Tuning a minibinder against an acyl dehydratase

The target is an acyl dehydratase, possibly a single domain of it, and the binder is a 65-residue miniprotein.

Target sequence: MSIRYLDAIEDGESGVTGTFEVTEADVVGFAGQYDPQPFHLDDAAARDTLFGRLAASGWHTTAIANRLLVNDWLHDAAVAGAEGFDNLRWRRPVYPGDVLRCRYAVTGRRASPDPRFGVLSVAVEVLNQDDDTVMSLEWLPWIARAGDASV

Starting binder: MTLEELQEAFPEALKELEDPDEFVEFLLKRFPGYSEEELVEALKRAASNVSFRREGGKVYFSMPY

The site is mostly loops. On the target, it includes greasy Phe39, Leu50 and Phe51, polar Arg47, Asp48 and Thr49, and the stretch from Trp90 to Pro93. Below, residues belong to the binder unless marked as the target's. Each mutant is compared with the parent, the best design so far. All structures and outcomes here are computed, not measured.

1. Problem: Is this binder improved by p.Pro20Tyr/p.Phe23Glu? Solution: It appears not; predicted binding worsens. Pro20 only grazes target Trp90, and Phe23 target Leu50. The mutant has no reliable placement, and such faint contacts do not explain why.

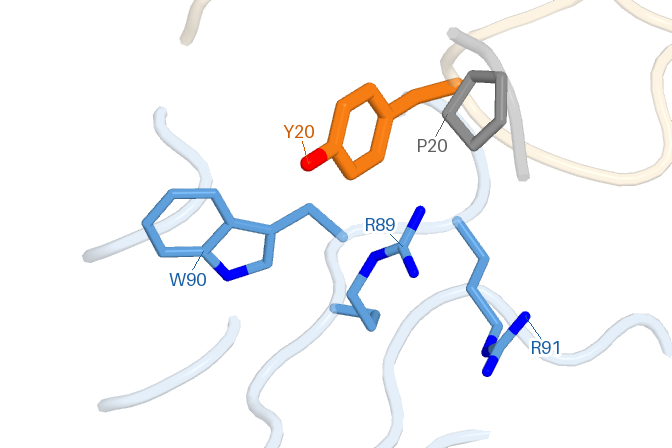
Position 20 in p.Pro20Tyr, with the old side chain gray, the new one orange, and target Arg89, Trp90 and Arg91 blue. In every panel, a dashed line is a polar contact in that particular model; a bond that most other predictions lack is treated as absent in the text.

2. Problem: What does p.Glu18Val/p.Asp19Glu do to the strength of the complex? Solution: It is predicted to weaken it. Glu18 hydrogen-bonds through its backbone to target Arg91, while Asp19 brushes target Arg89. The mutant finds no convincing fit, perhaps because branched valine restricts this loop.

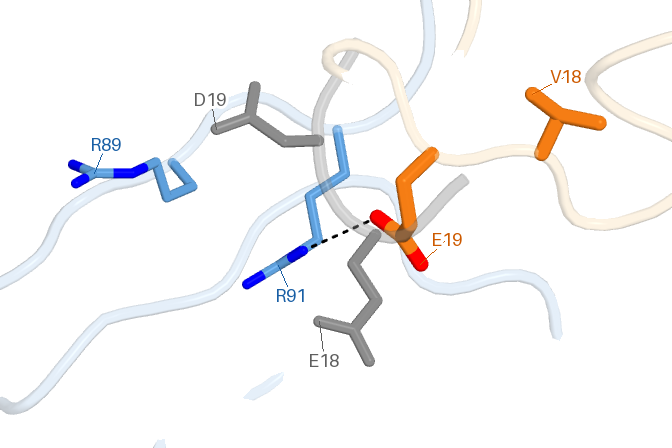
The p.Glu18Val/p.Asp19Glu mutations beside target Arg89 and Arg91.

3. Problem: Does p.Pro11Ala/p.Met63Leu represent an improvement in binding? Solution: Yes, a predicted improvement, and this becomes the parent. Position 11 makes no lasting target contact either way, and Leu63 covers target Leu50 and Phe51 as methionine does. Leu14 now reaches target Pro93, and Asn49 hydrogen-bonds to the target Leu50 backbone. Alanine may steady the first helix, or the less flexible leucine may fit better.

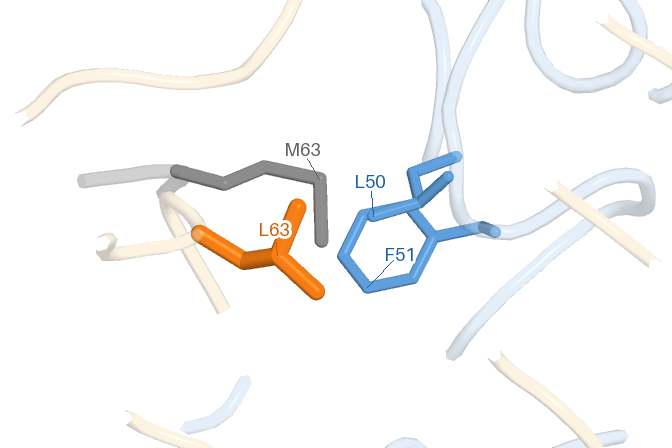
The p.Met63Leu mutation beside target Leu50 and Phe51.

4. Problem: After p.Phe10Tyr/p.Glu18Arg, which way does binding go? Solution: Predicted binding goes down. Tyr10 keeps phenylalanine's contacts with target Leu50 and Pro93, and position 18 still skims target Arg92. Although Gln7 gains target Gly52, Asp21 loses its salt bridge to target Arg89, and Asn49 lets go of target Phe39 and the Leu50 backbone. A positive charge may be unwelcome among these arginines.

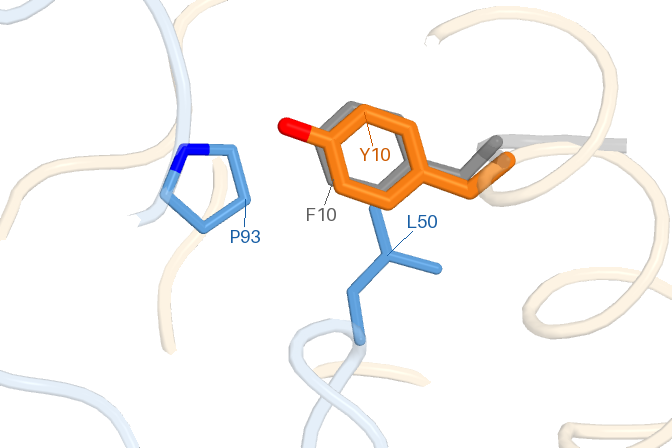
The p.Phe10Tyr mutation beside target Leu50 and Pro93.

5. Problem: Would you expect p.Gln7Ser/p.Asn49Trp to help engagement? Solution: No, it is expected to hinder it greatly. Gln7 hydrogen-bonds to the backbone of target Arg47 and Thr49, whereas the shorter serine bonds to that of target Leu50. Trp49 gives up asparagine's hydrogen bond and packing, and neighboring Ser48 and Val50 lose contacts too.

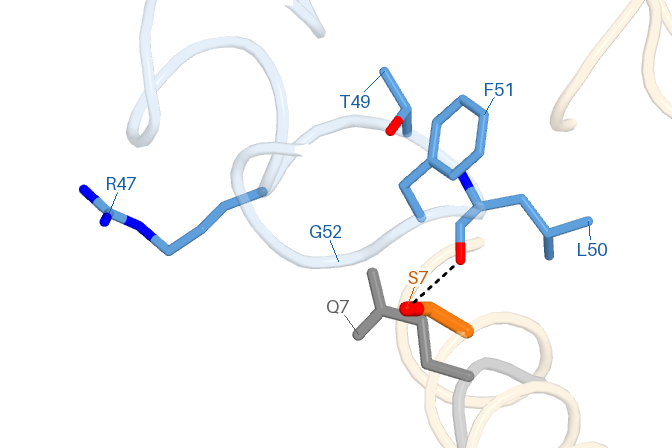
The p.Gln7Ser mutation beside target Arg47, Thr49 and Leu50.

6. Problem: Would p.Leu3Phe/p.Leu63Ile be a stronger or weaker candidate? Solution: Weaker, by prediction. Phe3 adds target Thr49 to the existing contact with target Asp48, and Ile63 keeps leucine's partners. However, Phe10 leaves target Pro93, Phe23 leaves target Leu50, and Ser48 loses a hydrogen bond, suggesting that the new shapes disturb the wider fit.

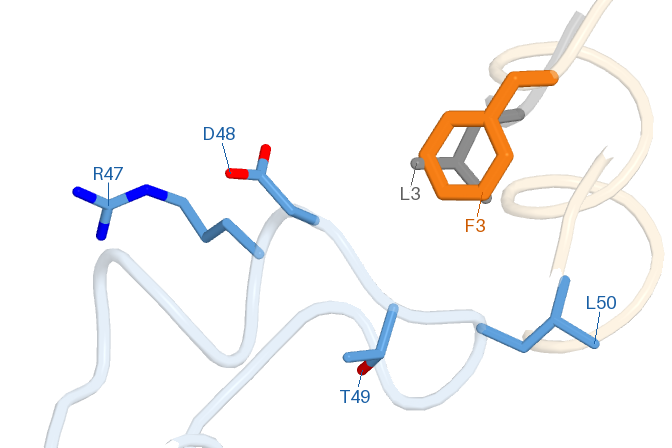
The p.Leu3Phe mutation beside target Asp48 and Thr49.

7. Problem: Is this binder improved by p.Pro20His/p.Tyr65Val? Solution: It appears not; predicted binding worsens sharply, with no dependable pose. Pro20 rests on target Arg92, while Tyr65 lies against target Phe51, Trp90, Arg92 and Pro93 and hydrogen-bonds to the target backbone. Valine is probably too small to replace that ring, though histidine may share the blame.

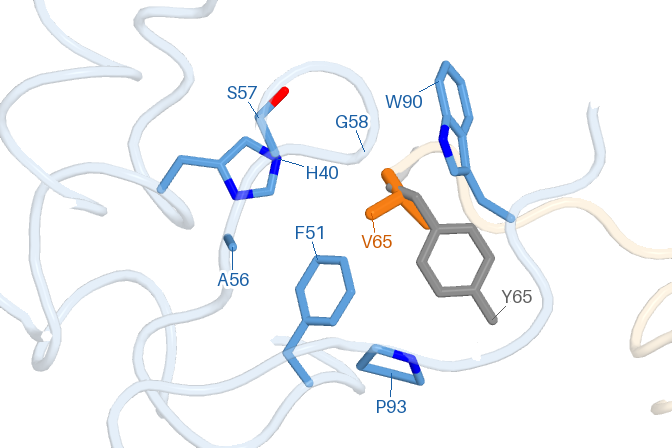
The p.Tyr65Val mutation beside target Phe51, Gly58, Trp90 and Pro93.

8. Problem: What does p.Gln7Arg/p.Val24Phe do to the strength of the complex? Solution: It weakens the modelled complex. Arg7 keeps the bond to the target Arg47 backbone and touches target Gly52, but drops the bond to target Thr49. Position 24 stays off the target, and Leu63 loses target Phe51. Glutamine's amide may suit this loop better.

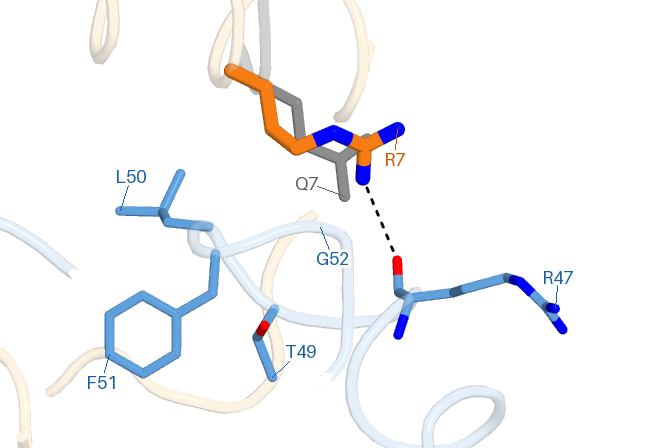
The p.Gln7Arg mutation beside target Arg47, Thr49 and Gly52.

9. Problem: Does p.Leu6Ile/p.Glu18Ile represent an improvement in binding? Solution: No, a large predicted regression, without a credible pose. Leu6 and Glu18 only brush target Leu50 and Arg92, respectively, so their contacts offer little explanation.

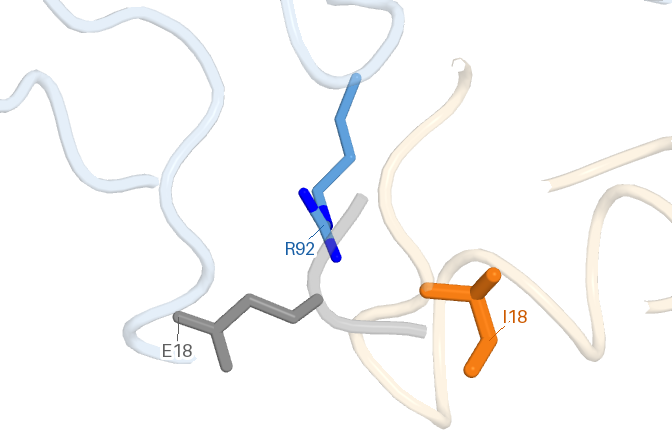
The p.Glu18Ile mutation beside target Arg92.

10. Problem: After p.Leu17Tyr/p.Leu63Tyr, which way does binding go? Solution: Down, in the prediction. Position 17 loses its backbone hydrogen bond to target Arg92, although Glu18 gains one to target Arg91. Tyr63 holds target Phe51 but not Leu50, so a broad ring may fit poorly here.

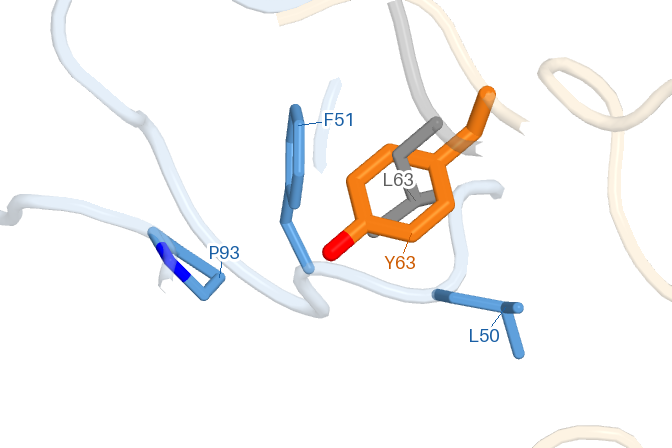
The p.Leu63Tyr mutation beside target Leu50, Phe51 and Pro93.

11. Problem: Would you expect p.Gln7Lys/p.Leu14Gln to help engagement? Solution: No, it should hinder it severely, and the modelled placement is unreliable. Lysine cannot copy the amide that bonds to target Arg47 and Thr49, while glutamine puts a polar group where Leu14 presses on target Arg92 and Pro93. Either could be costly.

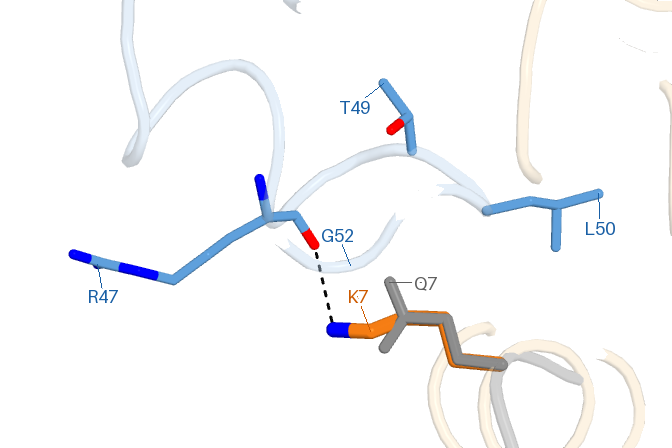
The p.Gln7Lys mutation beside target Arg47, Thr49 and Leu50.

12. Problem: Would p.Leu6Val/p.Phe10Ile be a stronger or weaker candidate? Solution: Far weaker in prediction, with no trustworthy pose. Leu6 is marginal to target Leu50, but Phe10 spans target Leu50 and Pro93. Two smaller, branched side chains may underfill this surface or unsettle their helix.

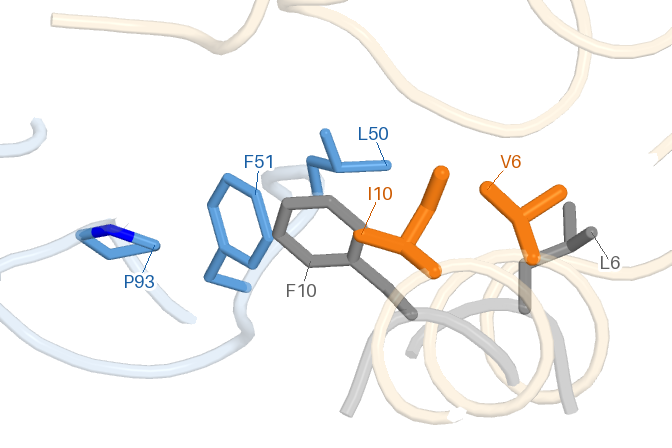
The p.Leu6Val/p.Phe10Ile mutations beside target Leu50, Phe51 and Pro93.

13. Problem: Is this binder improved by p.Ala46Leu/p.Pro64Ser? Solution: It appears so; predicted binding improves, and this becomes the parent. Position 46 still skims target Asp48, and Ser64 keeps proline's contact with target Phe39. Leu63 loses target Phe51, but Phe10 picks it up, while Ser48 settles against target Asp48 and Tyr65 against target Arg91. Removing proline may let the tail adjust, though leucine could also contribute.

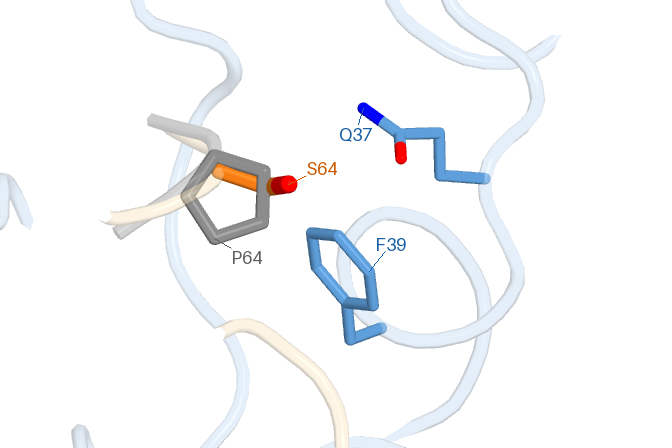
The p.Pro64Ser mutation beside target Gln37 and Phe39.

14. Problem: What does p.Glu18Lys/p.Leu63Tyr do to the strength of the complex? Solution: It is computed to weaken it. Lys18 lacks the parent's backbone bond to target Arg91, and Tyr63 trades target Leu50 for Phe51. Tyr65 gains a bond to the target Trp90 backbone but stops packing against target Arg91. As before, tyrosine at 63 misses target Leu50.

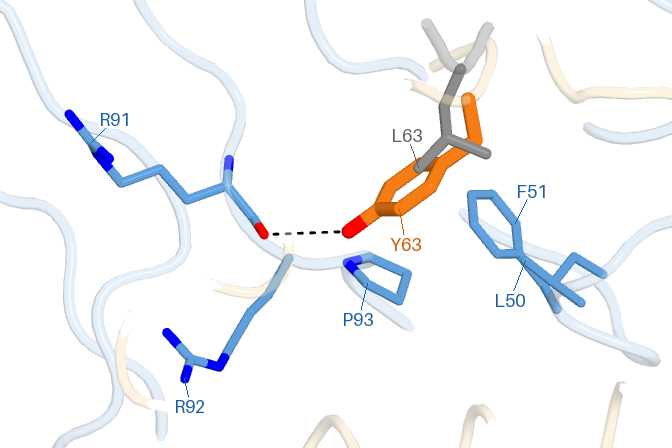
The p.Leu63Tyr mutation beside target Leu50, Phe51 and Arg91 to Pro93.

15. Problem: Does p.Pro20Leu/p.Phe61Leu represent an improvement in binding? Solution: Yes, a predicted improvement, and this becomes the parent. Position 20 shifts from target Arg91 to Arg92, whose long aliphatic stem can suit leucine. Position 61 remains peripheral to target Leu50. Gln7 gains target Gly52 and Leu63 regains target Phe51, though Asp19 loses a salt bridge to target Arg89. Neither mutation can be credited alone.

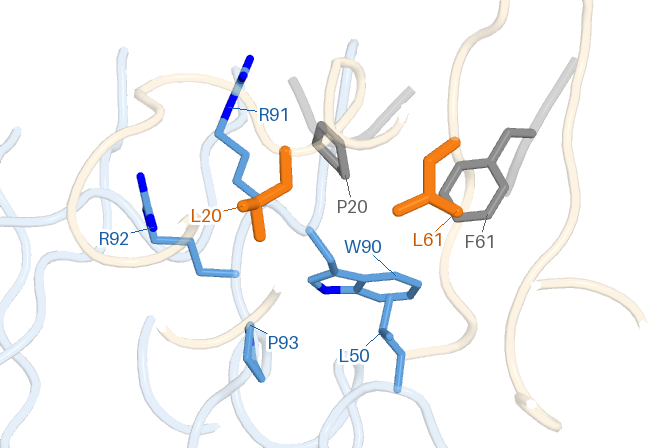
The p.Pro20Leu/p.Phe61Leu mutations beside target Leu50, Arg91 and Arg92.

16. Problem: After p.Phe10Glu/p.Ser64Met, which way does binding go? Solution: Predicted binding falls steeply, and the pose is uncertain. Phe10 covers target Leu50, Phe51 and Pro93, a greasy patch likely to resist a charge. The effect of methionine replacing Ser64 against target Phe39 cannot be separated out.

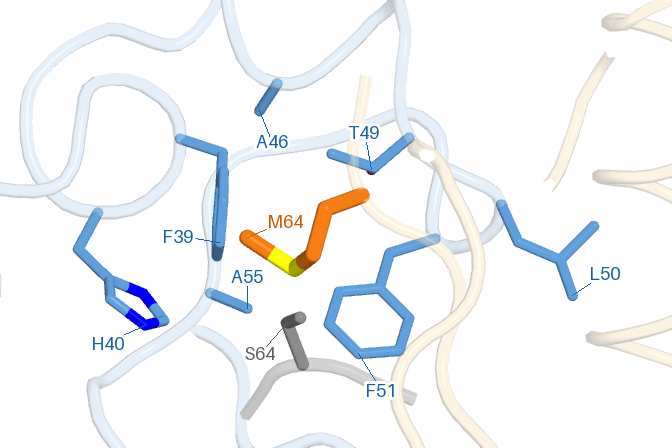
The p.Ser64Met mutation, overlaid on the parent's pose, beside target Phe39 and His40.

17. Problem: Would you expect p.Leu6Tyr/p.Gln7Thr to help engagement? Solution: No, it is predicted to hinder it badly, leaving no convincing placement. Threonine is probably too short for glutamine's bonds to target Arg47 and Thr49, and tyrosine adds bulk where Leu6 just grazes target Leu50.

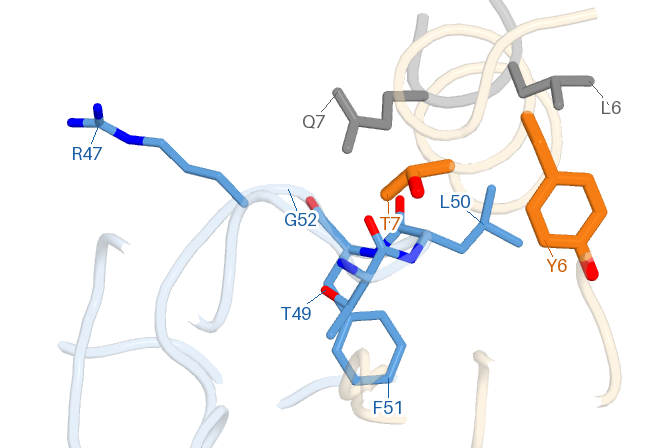
The p.Leu6Tyr/p.Gln7Thr mutations, overlaid on the parent's pose, beside target Arg47, Thr49 and Leu50.

18. Problem: Would p.Phe10Tyr/p.Ala47Tyr be a stronger or weaker candidate? Solution: Much weaker, the prediction says. Tyr10 keeps target Leu50 but loses target Phe51 and Pro93. Tyr47 adds target Thr49 to alanine's contact with target Leu50, yet Leu3 leaves target Asp48 and Gln7 loses its bond to target Arg47. The extra bulk may displace the first helix.

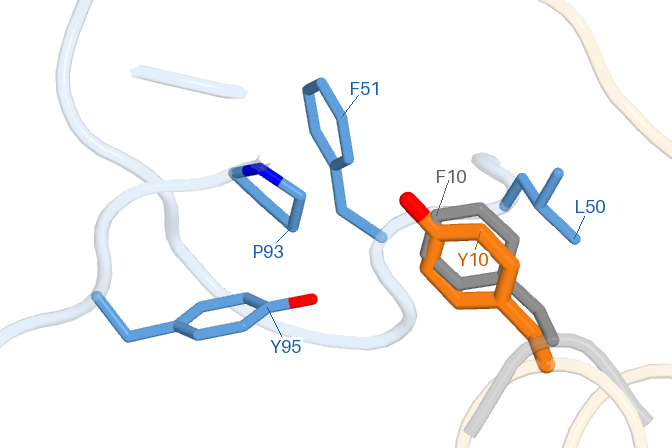
The p.Phe10Tyr mutation beside target Leu50, Phe51 and Pro93.

The best design is mutant 15, carrying p.Pro11Ala/p.Pro20Leu/p.Ala46Leu/p.Phe61Leu/p.Met63Leu/p.Pro64Ser. It is predicted to bind far better than the start, with a confidently modelled interface.

Final binder: MTLEELQEAFAEALKELEDLDEFVEFLLKRFPGYSEEELVEALKRLASNVSFRREGGKVYLSLSY

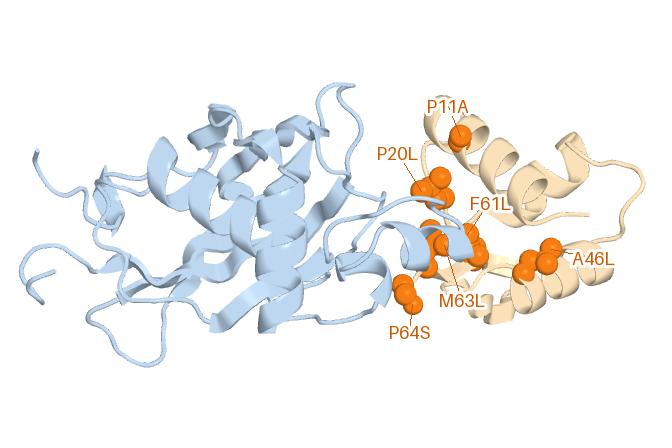
The final complex, with the target pale blue, the binder pale orange and the changed side chains as orange spheres.

So what does this target want? The predictions favor a hydrophobic cover over target Leu50, Phe51 and Pro93, built from Phe10, Leu14 and Leu63, with Phe23, Leu43, Ala47 and Val50 also surrounding target Leu50. They favor the large ring of Tyr65 between target Phe51 and Trp90 to Pro93, and the polar Gln7, Ser48 and Asn49 for bonding to the backbone from target Arg47 to Leu50. Leu20 against target Arg92 and Ser64 against target Phe39 fit the picture too.

Because mutations come in pairs, individual blame stays tentative. Still, the predictions discourage replacing Leu6, Gln7, Phe10 or Glu18 with any of the residues tried, shrinking Tyr65, making position 14 polar, and putting bulky rings at 47, 49 or 63.